# Designing a nanobody against Bacteroidia PilT

The target is the twitching motility protein PilT from Bacteroidia, and the sequence used may cover just one domain.

Target sequence: MIQVSFRFYEELNNYLPEELRQVWVESNIETKASIGEIIQSLGIPPDEIDLVLVNQQSKSLDYLLQDGDRVSIFPVFESFDLSEMNQLREKPLRNPSFILDVHLGRLCKYLRMLGWDTLYSNQYTPEQMIELSLQEKRILLSRSIQLTRHKQLTHAWWVRSSNPLEQLKDLVTRLDLSSQADPLTRCLNCNNKLISIDKTEVVGRLEDRTAKYYSEFFVCRKCDQIYWKGSHYENMVKFIEQHLQTVN

Starting nanobody: QVQLVESGGGLVQTGGSLRLSCAASGRIEDVSHMGWFRQAPGKEREFVSSIDRKFGMIFYANSVKGRFTISRDNAKNTVYLQMNSLKAEDTAVYYCAAERPKDGIRLNLGRKYYWGQGTQVTVSS

In silico complex, binder last:
Amino acid sequence: MIQVSFRFYEELNNYLPEELRQVWVESNIETKASIGEIIQSLGIPPDEIDLVLVNQQSKSLDYLLQDGDRVSIFPVFESFDLSEMNQLREKPLRNPSFILDVHLGRLCKYLRMLGWDTLYSNQYTPEQMIELSLQEKRILLSRSIQLTRHKQLTHAWWVRSSNPLEQLKDLVTRLDLSSQADPLTRCLNCNNKLISIDKTEVVGRLEDRTAKYYSEFFVCRKCDQIYWKGSHYENMVKFIEQHLQTVN
Amino acid sequence: QVQLVESGGGLVQTGGSLRLSCAASGRIEDVSHMGWFRQAPGKEREFVSSIDRKFGMIFYANSVKGRFTISRDNAKNTVYLQMNSLKAEDTAVYYCAAERPKDGIRLNLGRKYYWGQGTQVTVSS
């Protein structure tokens, strides 16, 4: 018999009696068990677990519990409709599209910079976001766990990190999207597709240094915004190469 | 279906002890946890203790920790609650519970239980 302390975070508490929720709970365990076996015994699907800490160190679900262990269990935020995914014959999600809450404006710019169709407005109500997510089959990203847990949603992600680059890394890694990045194809301001444009059509609008050193330009016909492969583009490409796995 | 039959309730003085039993029958292969809830008159039903069948993983409510002991006999599909150092506030109907499989939608599910009919525990001062 061993004594172990558990703490379950966020929606994982729905698998527990109310009195055991959101607090450290001591348990005696008669038979040797892994973390994965205990989680499964509690009725928690292993694919809902993102991170397990034992004594503040990350461990796999195969870890065998020991006397005195303090275990923190954190959920993934996953709401893909598995019935639709199970009917797919090809690779995982191709050309995903997103809708983001007001708190994710910087993540929105990163996603658009990398070519993904991303809706964002500080004027959307929660009801509008849910409707757009369902009608247009967009993955809803939000800092609000309550919004992402709305029972009508089938494709939602609760964004846990406050750092926009970590948010991007987590999303791209989770959805295996690094090979689908297509920079300079979407307007950062309005999400419209960019059009390649001849330098001669924009040269009068460029700073002299930009006009001198760059030859490839893109424009958003809705916003009239001009783009080129400058330092922002190069920094993002380096970020992808350093932190996101790319398959070519 | 799972049927649960409780026994062992009764009247006891403060500081006394009782042992409750709950025998399960039916489709018990789908049950992962068994345990006890209690309900005093006019109050909501509250969790007391649980034990899982496979690993003997035990939880207690803080109000009973150190005084109550849950145990199991898997061969008889029976769980026991040894209640020691009983207090007046332990007076309630004690219900055996077995966890049901979850139905459907993952994000909206609470815990679901099969319930026994309950056994009265009365602690006199």

Residues are numbered sequentially along each chain, without an antibody numbering scheme. The target site includes a strand from Val25 to Ile29, the loop after it, a helix carrying Ile38, Ser41 and Leu42, the stretch from Asn14 to Arg21, and the acidic pair Asp47 and Glu48.

Nothing here has been assayed: all structures and effects on binding are model predictions. Each round makes one or two swaps in the template, meaning the best design so far.

## CDR2 against the target's strand and helix

Round 1 puts glutamine in place of Phe55 in CDR2, and the variant is predicted to bind far worse than the starting design. Phe55 rests against target Ala33, Glu37, Ile38 and Ser41, while its backbone hydrogen-bonds to those of Glu30 and Thr31. The variant has no reliable pose, but a flexible, polar amide is plausibly a poor substitute for the ring's broad nonpolar face.

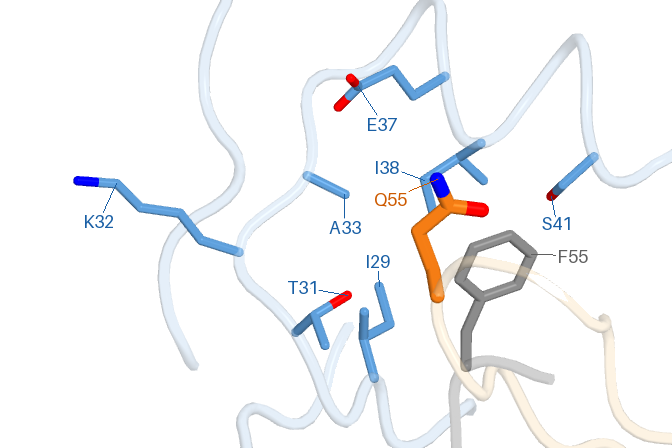
Glutamine (orange) in place of Phe55 (gray), with target Ala33, Glu37, Ile38 and Ser41 in blue. Here and below, any dashes link polar atoms that lie close in one sampled model; the discussion ignores those that don't recur across predictions.

Round 2 combines glutamine in place of Asp52 with histidine in place of Phe55, and ranks far lower. In the template, Asp52 of CDR2 hydrogen-bonds to target Ser41. Glutamine may be too long for that bond, and histidine too polar to replace phenylalanine. The model cannot place this variant confidently, and the two effects cannot be separated.

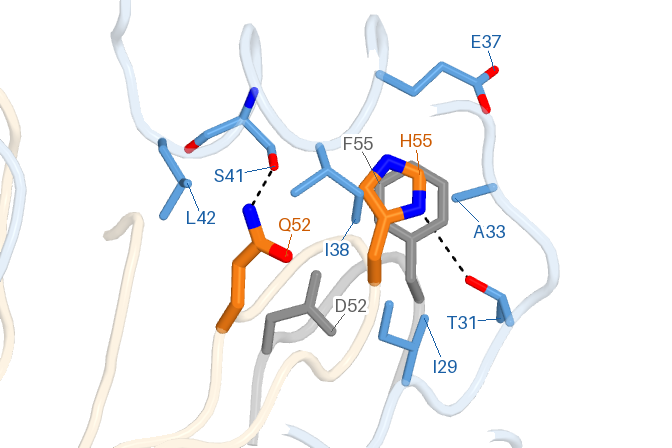
Glutamine in place of Asp52 and histidine in place of Phe55, near target Ile38, Ser41 and Leu42.

In round 3, tryptophan in place of Met57 is computed to be strongly unfavorable. This CDR2 methionine nestles among target Ile29, Ile38 and Leu42, between strand and helix. No dependable pose emerges for the variant. Since tryptophan is also hydrophobic, shape is the likely problem: a rigid indole may not fit where a slender chain can bend.

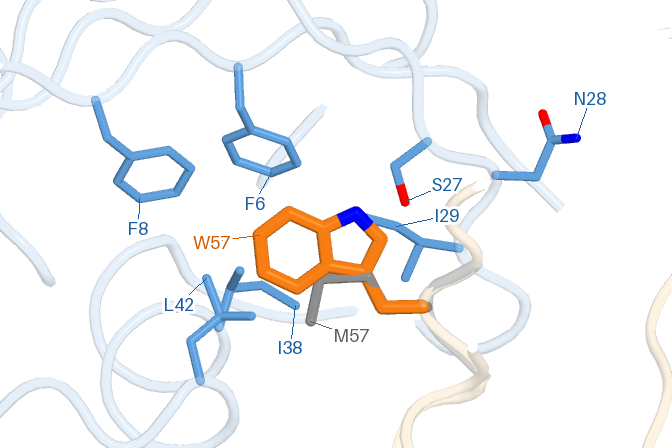
Tryptophan in place of Met57, overlaid on the template's pose near target Phe6, Ile29, Ile38 and Leu42.

Round 4, with glycine in place of Phe55 and glutamate in place of Gly110, is predicted to bind far more weakly. Gly110 in CDR3 has no lasting target contact, whereas glycine at 55 removes a well-packed ring. That loss is the likelier cause, although the pose is uncertain and the new charge could contribute.

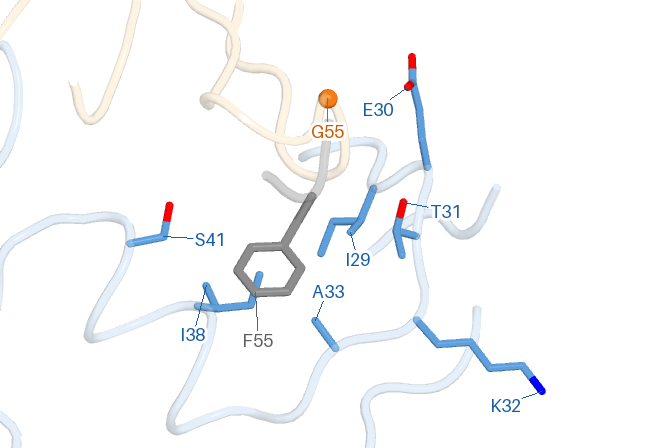
Glycine in place of Phe55, overlaid on the template's pose near target Ala33, Ile38 and Ser41.

Alanine in place of Phe59 ranks far lower in round 5. This CDR2 ring lies against target Leu20, Val25 and Ser27, and without it the model finds no convincing arrangement. A methyl group probably covers too little of that mostly nonpolar patch.

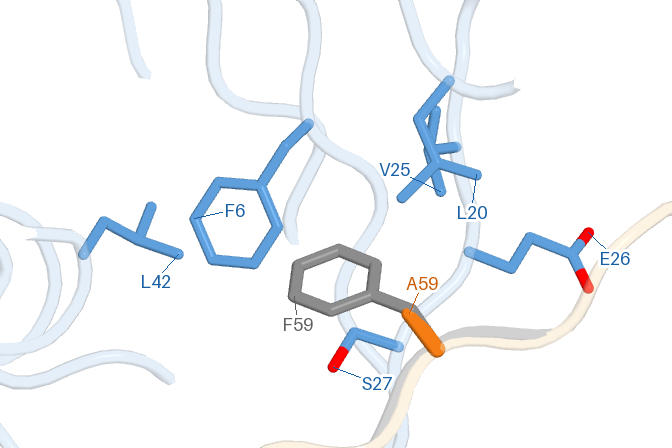
Alanine in place of Phe59, overlaid on the template's pose near target Leu20, Val25 and Ser27.

## CDR3 near target Tyr15, and the CDR2 backbone

Round 6 puts tyrosine in place of Leu109 in CDR3 and is predicted to bind better. Leucine makes no consistent contact, but tyrosine lies against target Asn14 and Tyr15, suggesting that its longer, flat side chain reaches unused surface. Elsewhere, binder Leu107 gains a backbone hydrogen bond to target Glu48, and binder His33 loses its packing with target Leu42. This design becomes the template.

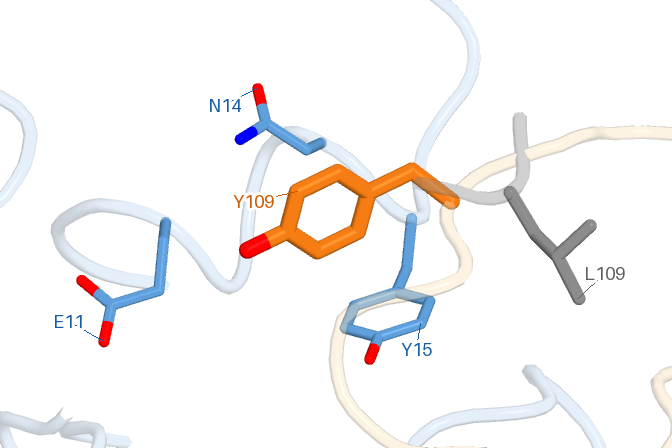
Tyrosine in place of Leu109 near target Asn14 and Tyr15, with the old binder overlaid on the new pose.

Round 7 tries valine in place of Asp52 and serine in place of Ile58, a pair computed to be strongly unfavorable. In the template, Ile58 of CDR2 hydrogen-bonds through its backbone to target Ser27 and Asn28. Valine's side chain cannot reproduce the aspartate's bond to target Ser41, but with two swaps and no trustworthy pose, the cause remains open.

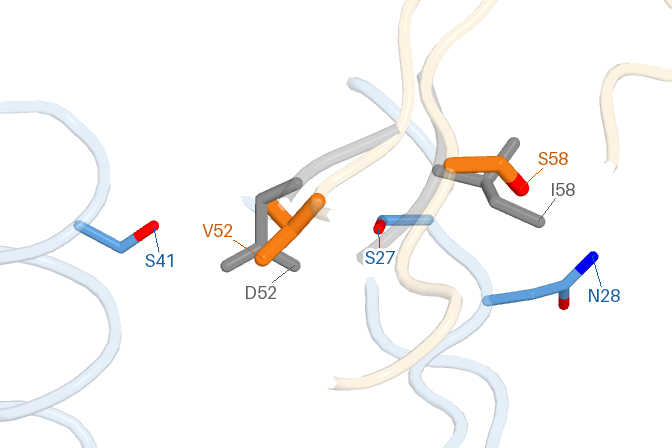
Valine in place of Asp52 and serine in place of Ile58, overlaid on the template's pose near target Ser27, Asn28 and Ser41.

Round 8 pairs serine in place of Ile58 with glycine in place of Leu107 in CDR3, and ranks higher. Ser58 keeps the backbone bonds to the target strand. Gly107 keeps a backbone bond to target Tyr15 but loses the one to Glu48, and binder Lys102 comes away from Tyr15. These contacts do not explain the gain, and neither swap can take sole credit. Both enter the template, and the tolerance of serine here points to valine as the trouble in round 7.

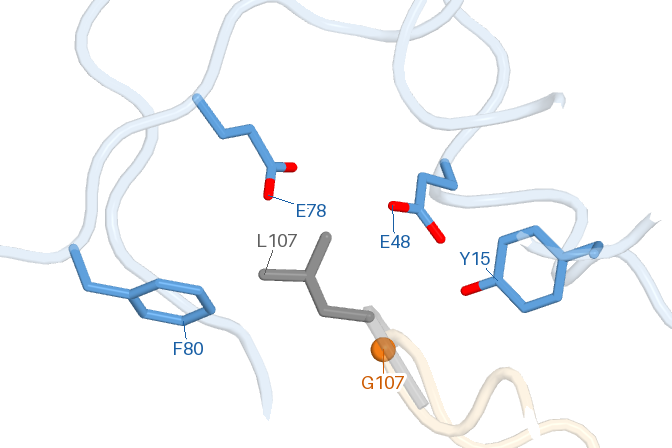
Glycine in place of Leu107, near target Tyr15 and Glu48.

## Side chains across CDR2 and CDR3

With glutamate in place of Phe59 and valine in place of Tyr109, round 9 is predicted to bind far worse. The template's Phe59 touches target Leu20, Val25, Ser27 and Leu42, and its Tyr109 meets target Asn14 and Tyr15. The variant cannot be positioned reliably. Burying a carboxylate among nonpolar groups is usually costly, and valine may lack tyrosine's reach, so either swap could hurt.

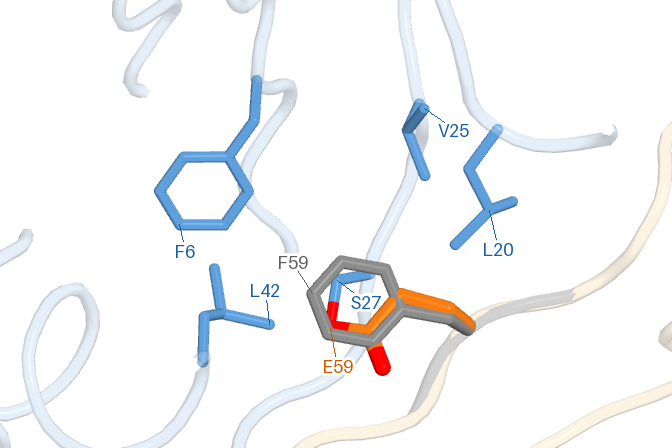
Glutamate in place of Phe59, overlaid on the template's pose near target Leu20, Val25 and Leu42.

Round 10 tests glutamine in place of Asp52 alone, and is predicted to bind more weakly. The hydrogen bond to target Ser41 gives way to a glancing contact, suggesting that the shorter aspartate fits better. Binder Met57 also shifts from target Leu42 toward Phe6 and Ser27, and framework Phe47 loses its backbone bond to target Glu19. The drop is milder than in round 2, hinting that histidine added harm there, though the templates differ.

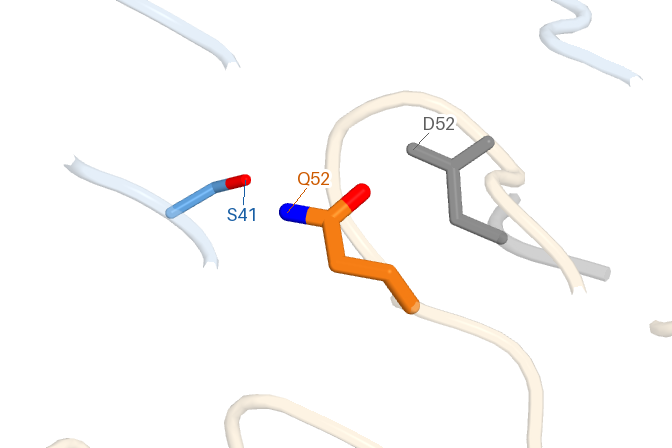
Glutamine in place of Asp52, beside target Ser41.

Proline in place of Arg106 and histidine in place of Tyr109 together rank lower in round 11. Arg106 in CDR3 leans on target Glu48 and forms a salt bridge with Glu78, whereas proline only grazes Tyr15, Pro45 and Glu48. His109 retains contact with target Asn14 and Tyr15. Losing the charge pairing is the more evident explanation, but a stiffened loop or the smaller ring could also matter.

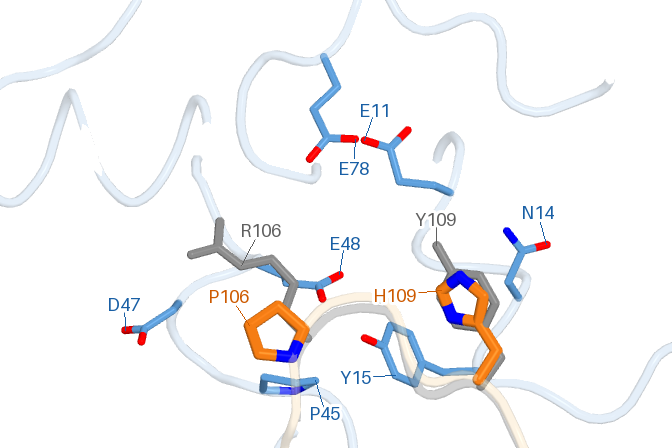
Proline in place of Arg106 and histidine in place of Tyr109, near target Asn14, Tyr15, Glu48 and Glu78.

In round 12, lysine in place of Ser58 is computed to be unfavorable. Its backbone still bonds to target Ser27 but no longer pairs with Asn28. Its binder neighbors shift too: Phe59 leaves target Ser27, and Met57 trades target Leu42 for Phe6 and Ser27. The long, charged side chain may disturb how CDR2 lines up with the strand.

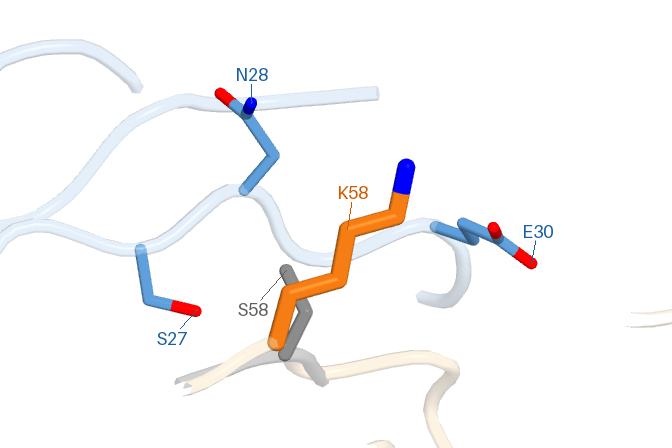
Lysine in place of Ser58, near target Ser27, Asn28 and Glu30.

Round 13 puts phenylalanine in place of Gly107 and ranks about the same, so the template keeps glycine. The backbone bond to target Tyr15 persists, and the ring adds no steady contact. Binder Arg106 picks up target Pro45, while binder Ala61 loses target Glu19. Position 107 appears to engage the target mainly through its backbone.

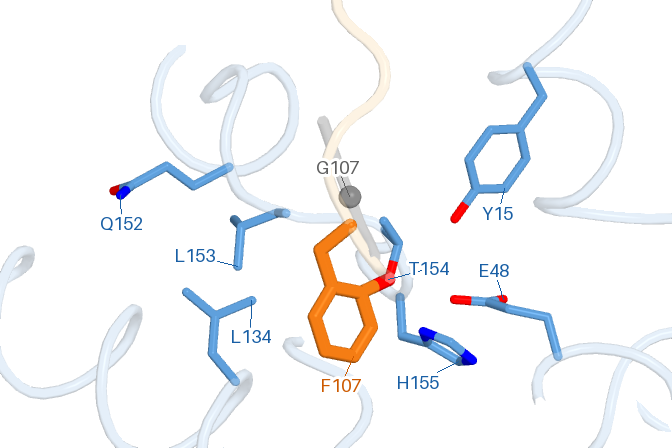
Phenylalanine in place of Gly107 near target Tyr15 and Glu48, with the old binder overlaid on the new pose.

## The loops facing the helix, and the CDR3 flank

Round 14 brings methionine in place of His33 in CDR1 and phenylalanine in place of Arg111 in CDR3, and is predicted to bind more tightly. Histidine only brushes target Ser41 and Leu42, while methionine settles against both. Binder Ser32 and Asp52 also close in on Ser41, with Ser32 hydrogen-bonding to its backbone. Phe111 makes no lasting contact, giving up arginine's bond to the target Tyr15 backbone and its packing with Pro17. A snugger fit at the helix plausibly outweighs the losses, though neither swap is tested alone. Both join the template.

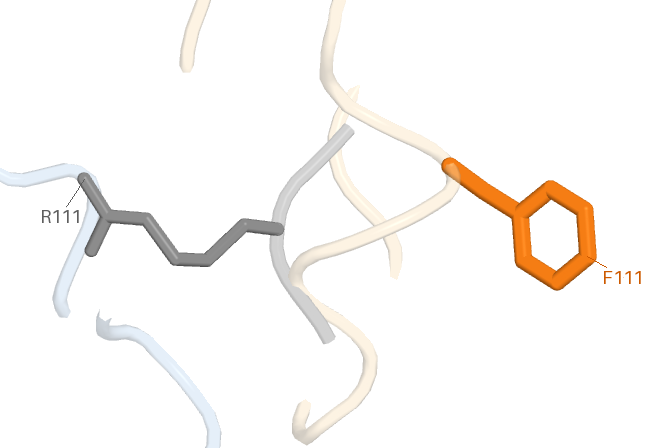
Phenylalanine in place of Arg111, with the old binder overlaid on the new pose and no target residue close enough to draw.

Glycine in place of Phe55 with isoleucine in place of Gly56 ranks far lower in round 15. The template's Gly56 only skims target Asn28, Ile29 and Glu30, and the variant yields no credible pose. Bulk at 56 apparently cannot replace the ring's packing against target Ala33, Glu37 and Ile38, and it may also strain the CDR2 turn.

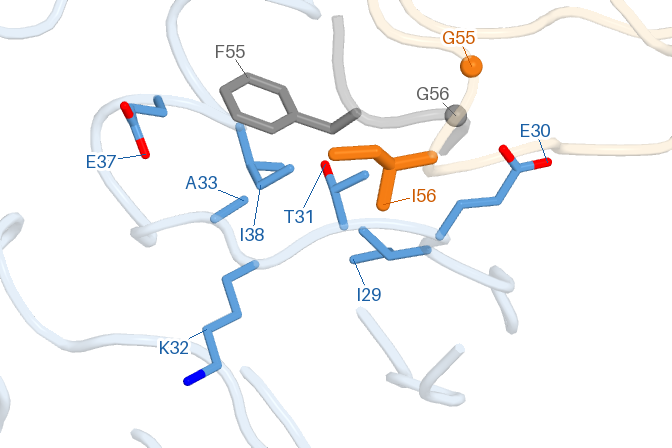
Glycine in place of Phe55 and isoleucine in place of Gly56, overlaid on the template's pose near target Ile29, Glu30, Ala33 and Ile38.

Round 16 combines glycine in place of Phe55 with glycine in place of Asn108, and is predicted to bind far more weakly. Asn108 in CDR3 has no stable target contact to lose. The variant's pose is uncertain, and added CDR3 flexibility may play a part, but the missing ring is the likelier cause, since every variant lacking Phe55 ranks far lower.

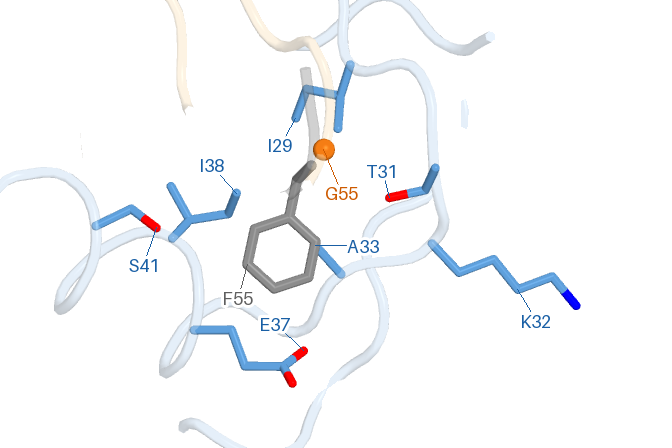
Glycine in place of Phe55, overlaid on the template's pose near target Ala33, Glu37 and Ile38.

## The whole interface

The best design is the template from round 14, which ranks far higher than the start and has a confidently predicted interface. It carries Met33, Ser58, Gly107, Tyr109 and Phe111.

Final sequence: QVQLVESGGGLVQTGGSLRLSCAASGRIEDVSMMGWFRQAPGKEREFVSSIDRKFGMSFYANSVKGRFTISRDNAKNTVYLQMNSLKAEDTAVYYCAAERPKDGIRGNYGFKYYWGQGTQVTVSS

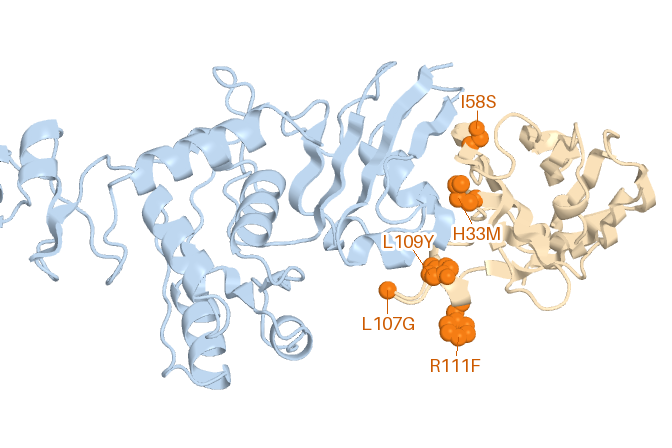
The final complex, with the target pale blue, the binder pale orange and the side chains that differ from the start as orange spheres.

The predictions favor a hydrophobic core in CDR2: an aromatic Phe55 against target Ala33, Glu37 and Ile38, a flexible Met57 among Phe6, Ile29, Ile38 and Leu42, and an aromatic Phe59 over Leu20 and Val25. Around it, they favor a short hydrogen-bonding Asp52 at target Ser41 and a residue at 58, such as serine, that preserves backbone pairing with the strand. Framework contacts remain untested, including Phe47 against target Pro17 and Leu20, and salt bridges from Lys65 and Arg72 to target Glu26 and Glu30.

In CDR3, the model prefers tyrosine at 109 against target Asn14 and Tyr15, and accepts either glycine or phenylalanine at 107. Paired swaps suggest, less firmly, a positive charge at 106 facing target Asp47 and Glu48, and a flexible nonpolar residue at 33 in CDR1 against the helix. The predictions argue against small or polar replacements at 55 and 59, tryptophan at 57, a longer or nonpolar side chain at 52, and lysine at 58.